Our target was a YchJ-like middle NTF2-like domain-containing protein from Crenothrix polyspora. Its site combined strands rich in aromatic and aliphatic side chains with helices and loops carrying several aspartates.

The target sequence: MTACYCGSGQAFAECCEPYHLSQKQAGTAEVLMRSRYSAFVLENEMYLLTTWDEAKRPLSLDFAKDGVTWQRLEIIRCNKGREVHSQGTVEFKAYYQQDSQHFVLHEISRFSKKQGVWRYIDGAVKVSSVSVAKS

The starting design, a 70-residue minibinder: SMEEVRSAQEAFVGYENMDLEELRELRARLERIMRERGDELSWHRRLVIPYFISALDEAIAEHARRAAAQ

Every structure and every effect on binding here was computed rather than measured. Each candidate was made from, and compared with, the best design so far, which we will call the reference. Mutations were always in the binder.

## Candidate 1

We began with Glu10→Tyr in helix 1 and Val48→Ser in helix 3. The original residues lay against target Gln101 and Val127, respectively. Predicted binding was much weaker. Both replacements kept those partners, but contacts shifted elsewhere, and binder Trp43 lost its backbone hydrogen bond to target Leu61. Serine may have suited the nonpolar Val127 poorly, though neither mutation was tested alone.

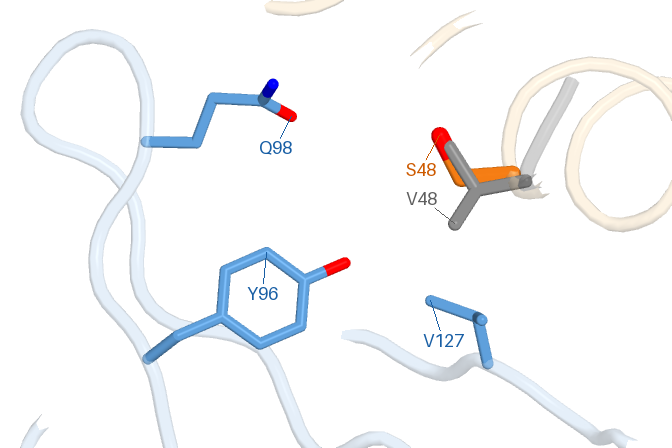
Val48→Ser near target Tyr96, Gln98 and Val127, with the old side chain gray, the new one orange and target residues blue. In every panel, a dashed line is a polar contact in that particular model; only those that persist from model to model count as bonds in the text.

## Candidate 2

Glu10→His changed only the neighbor of target Gln101. Predicted binding was essentially unchanged. Histidine added a hydrogen bond to Gln101, perhaps worth little in competition with water, and was not kept.

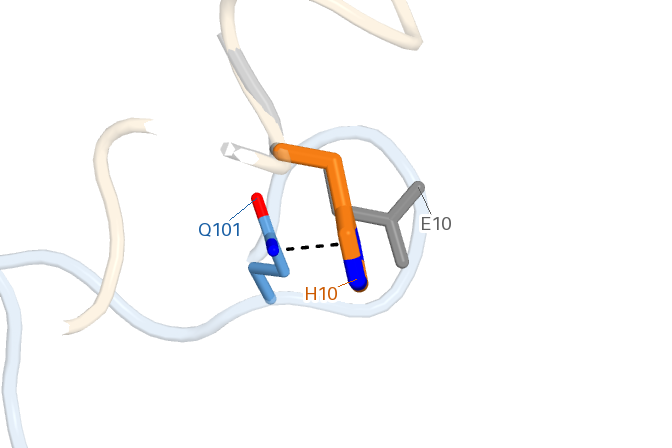
Glu10→His beside target Gln101.

## Candidate 3

His44→Phe replaced a helix 3 residue that sat among target Asp66, Val68, Trp70 and Tyr96 and hydrogen-bonded to Gln98. This was predicted to improve binding. Phenylalanine gave up the hydrogen bond, kept the other neighbors and reached target Leu105. The largely hydrophobic pocket probably preferred a nonpolar ring. This became the reference.

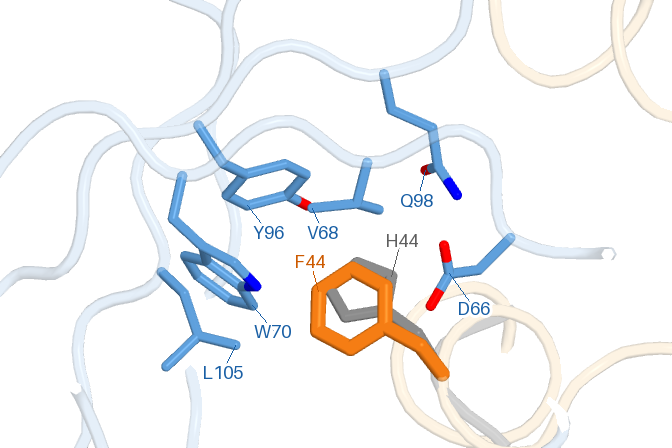
His44→Phe among target Asp66, Val68, Trp70, Tyr96, Gln98 and Leu105.

## Candidate 4

Next came Phe12→Ile and Phe52→Leu. Phe12, in helix 1, grazed target Phe103, Val127 and Ser129, while Phe52, in helix 3, rested against Phe103 and Val127. The pair was predicted to impair binding severely. Ile12 met target Phe103, but binder Leu52 and Val13 lost it. Removing two rings may have left this patch poorly covered.

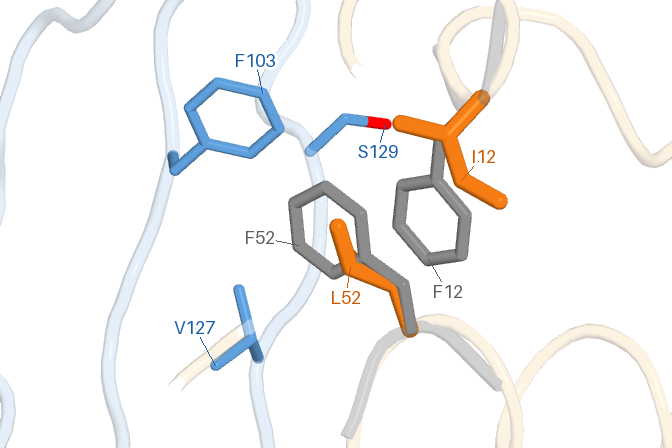
Phe12→Ile and Phe52→Leu near target Phe103, Val127 and Ser129.

## Candidate 5

Val48→Thr put a hydroxyl where valine touched target Val127. Predicted binding held steady. Threonine kept the contact, plausibly because it shares valine's branched shape. The reference retained valine.

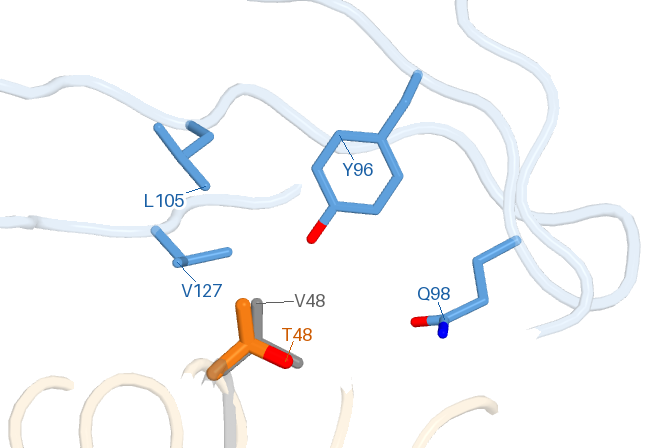
Val48→Thr with target Tyr96, Gln98, Leu105 and Val127.

## Candidate 6

What about Arg45→Gln? This helix 3 arginine hydrogen-bonded to the backbone of target Lys65 and Asp66, touched Asp66 and Gln98, and formed a salt bridge with Asp99. Predicted binding was far weaker. Glutamine retained only the packing against Asp66, and binder Gln9 and Phe44 lost contacts too. A shorter, neutral side chain apparently could not span these partners.

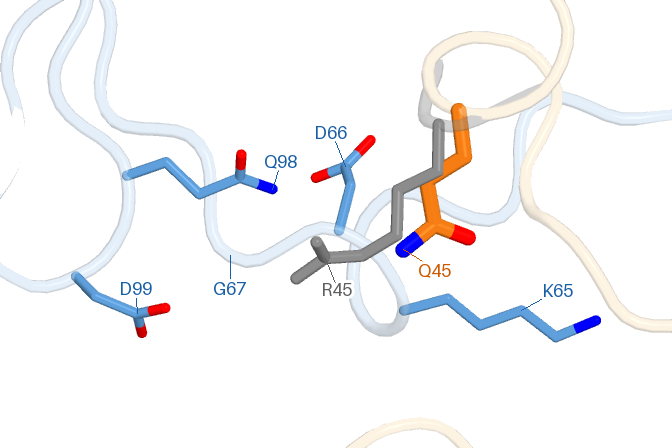
Arg45→Gln near target Lys65, Asp66, Gln98 and Asp99.

## Candidate 7

Arg6→Lys and Glu10→Ala changed helix 1 where it met target Asp99 and Gln101, respectively. Predicted binding was stronger, and both mutations entered the reference. Lysine stayed against Asp99, while alanine hardly reached Gln101. Removing a negative charge near an acidic loop may have helped, but the contacts offered no clear explanation, and neither mutation could be credited alone.

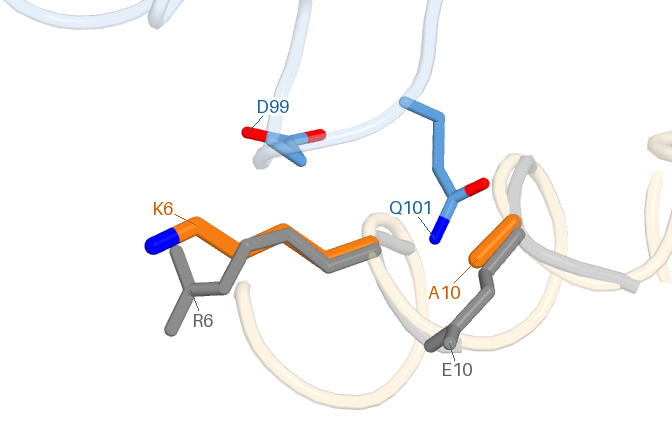
Arg6→Lys and Glu10→Ala beside target Asp99 and Gln101.

## Candidate 8

Arg45→Trp replaced the arginine linking target Asp99 to the backbone of Lys65 and Asp66. The result was much weaker predicted binding. Tryptophan preserved the backbone hydrogen bonds but lost the salt bridge. Binder Lys6 now formed one with Asp99, apparently without compensating, which suggested that the charge mattered specifically at position 45.

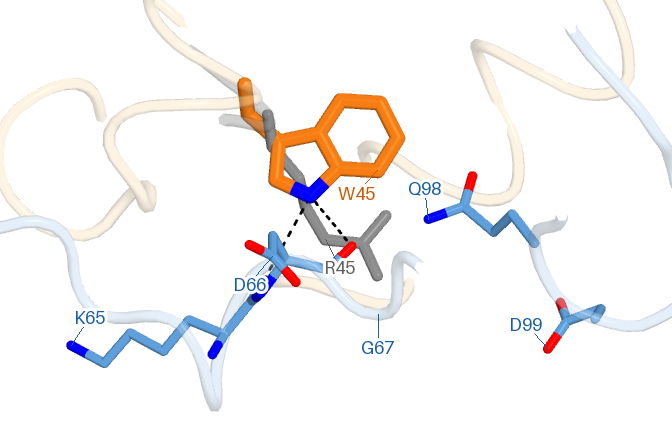
Arg45→Trp with target Lys65, Asp66, Gln98 and Asp99.

## Candidate 9

In helix 2, Glu40→His altered a residue that only brushed target Lys65. It made no appreciable difference to predicted binding and was not kept. Histidine was equally peripheral, probably too distant to matter.

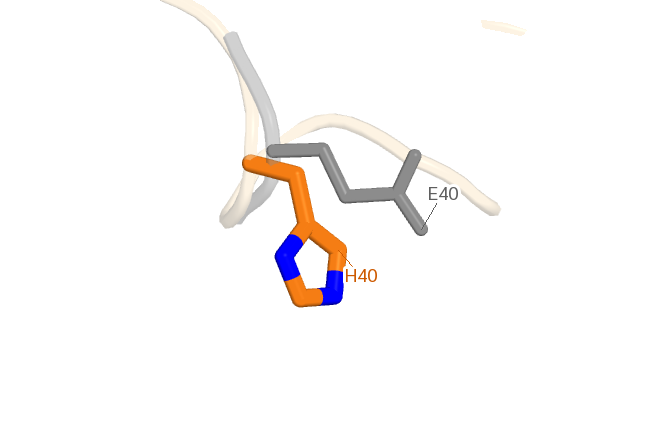
Glu40→His, with no target residue close enough to draw.

## Candidate 10

Lys6→Asn removed the positive charge lying against target Asp99. It was predicted to impair binding greatly. Asparagine still touched Asp99, while binder Tyr51 lost target Val127. Electrostatic attraction may have counted for more here than contact alone.

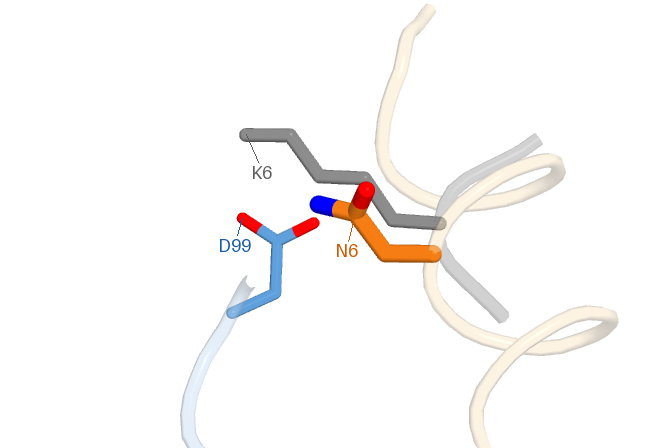
Lys6→Asn beside target Asp99.

## Candidate 11

Phe12→Trp came together with Val48→Thr. The phenylalanine had skimmed target Phe103, Val127 and Ser129, and the valine had leaned on Val127. Predicted binding stayed about level, so the reference stood. Tryptophan settled against target Phe103, Ser128 and Ser129, and threonine held Val127, but binder Tyr51 lost that same partner. Gains and losses may have cancelled.

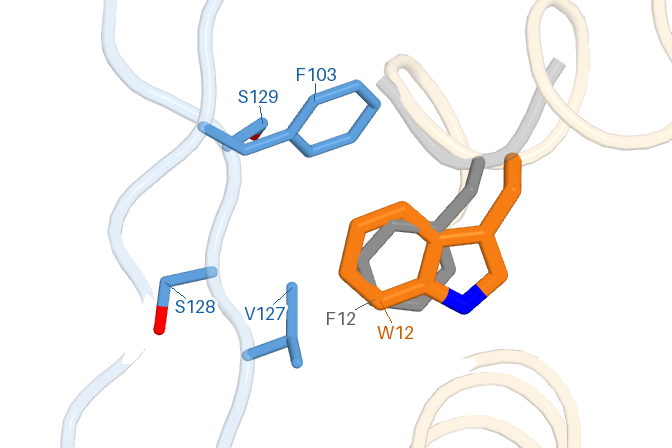
Phe12→Trp near target Phe103, Val127, Ser128 and Ser129.

## Candidate 12

Now Phe12→Trp came alone, enlarging the ring that skimmed target Phe103, Val127 and Ser129. Predicted binding was stronger, and this became the reference. Tryptophan engaged target Phe103 as binder Phe52 let it go, and binder Leu47 and Tyr51 gained target Val125 and Lys126, respectively. The larger ring probably seated the binder better. Comparison with candidate 11 suggested that Thr48, harmless earlier, carried a cost alongside Trp12.

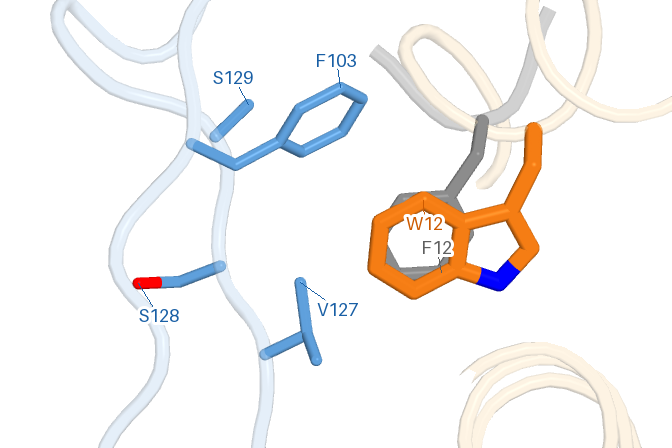
Phe12→Trp with target Phe103, Val127, Ser128 and Ser129.

## Candidate 13

Trp43→Ile changed a helix 3 residue nestled among target Phe40, Trp52, Pro58 and Leu61, with a backbone hydrogen bond to Leu61. Predicted binding became far weaker. Isoleucine reached only Pro58 and Leu61, and the hydrogen bond disappeared. It was probably too small to fill the space the indole had occupied.

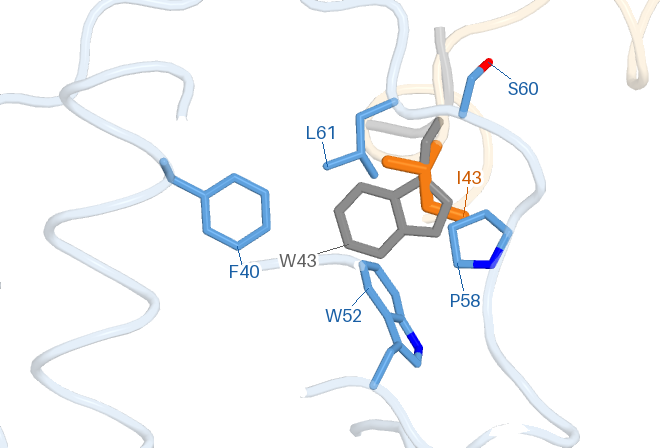
Trp43→Ile among target Phe40, Trp52, Pro58 and Leu61.

## Candidate 14

Ser42→Met lengthened a loop residue tucked against target Asp62, Lys65 and Asp66. This was predicted to impair binding sharply. Methionine made only glancing contacts, and binder Arg45 lost its hydrogen bond to the target's Lys65 backbone. The close approach seemed to call for a small side chain.

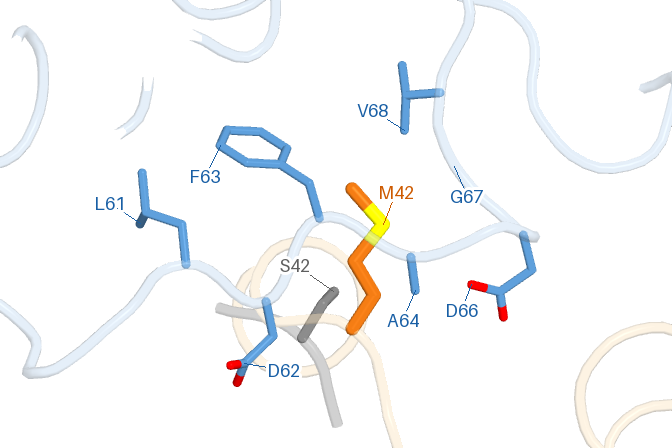
Ser42→Met near target Leu61, Asp62, Asp66 and Val68.

## Candidate 15

Gln9→Pro replaced a helix 1 residue that hydrogen-bonded to target Gln98. Predicted binding was much weaker. Proline found no lasting partner, and binder Lys6 and Leu47 lost target Asp99 and Val125. Lacking a backbone amide hydrogen, proline may also have distorted the helix.

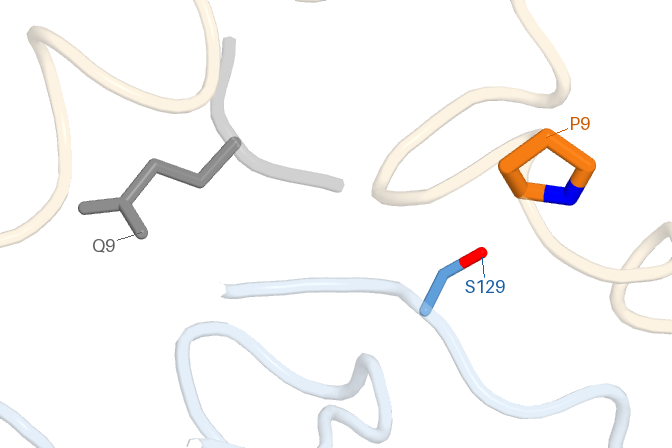
Gln9→Pro near target Ser129, with the old binder laid onto the new pose.

## Candidate 16

Ala10→Arg put a long, charged side chain where alanine scarcely met target Gln101. Predicted binding was weaker, even though arginine made fuller contact with Gln101. The contacts did not explain this, though immobilizing a flexible side chain may have cost more than it returned.

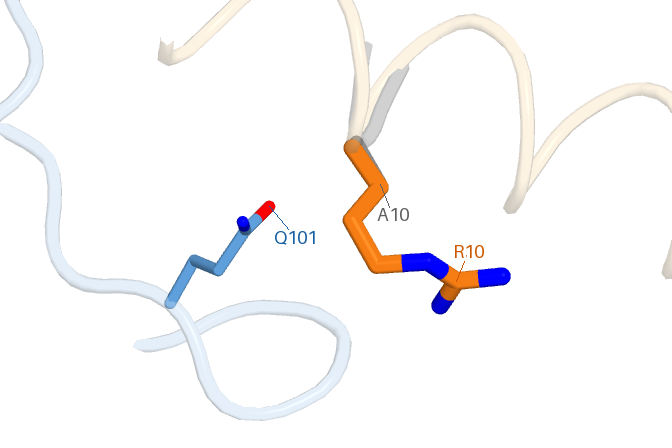
Ala10→Arg beside target Gln101.

## Candidate 17

Phe44→Leu and Phe52→Trp changed two rings, the first against target Val68, Trp70 and Tyr96, the second against Val127. Together they were predicted to impair binding heavily. Leucine kept its neighbors, while tryptophan moved from Val127 to target Phe103. Binder Gln9 rearranged its hydrogen bonds, and binder Arg45 lost the one to target Lys65. A less well filled pocket or crowding by tryptophan could have been responsible.

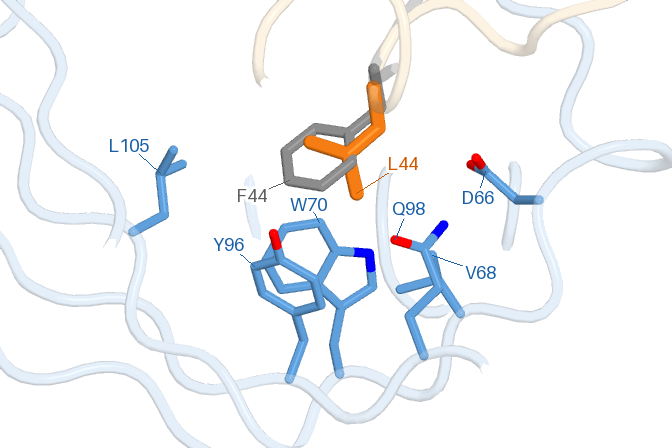
Phe44→Leu among target Val68, Trp70, Tyr96 and Leu105.

## The final design and the target's preferences

The best design was candidate 12, carrying Arg6→Lys, Glu10→Ala, Phe12→Trp and His44→Phe. Its predicted binding was far stronger than the starting design's, and its interface was modelled with confidence.

Its sequence: SMEEVKSAQAAWVGYENMDLEELRELRARLERIMRERGDELSWFRRLVIPYFISALDEAIAEHARRAAAQ

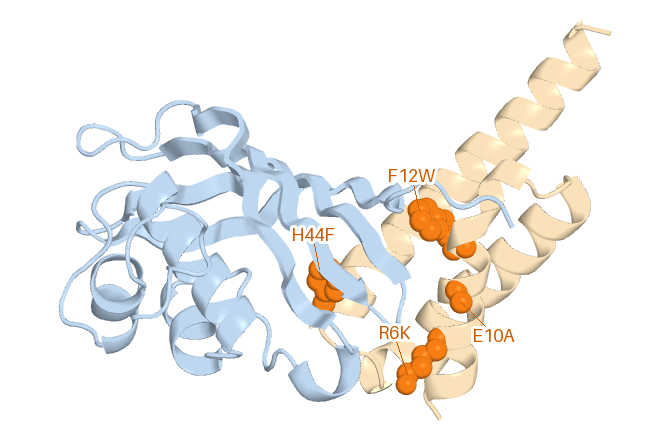
The final complex, with the target pale blue, the binder pale orange and side chains that differ from the start as orange spheres.

So what did this target want? The predictions favored aromatic bulk on its hydrophobic patches: binder Trp43 against target Phe40 and Trp52, binder Phe44 against target Val68, Trp70 and Tyr96, and binder Trp12 against target Phe103. Binder Val48 and Phe52 covered target Val127, although Phe52 was never changed alone.

Around that core, they favored positive charges at binder positions 45 and 6 near target Asp99, with arginine at 45 also holding the target backbone. They favored binder Gln9 for its bond to target Gln98, a small serine at binder position 42 and, less certainly, alanine at 10. They argued against shrinking the aromatic anchors, neutralizing those charges, crowding position 42 or putting proline at position 9.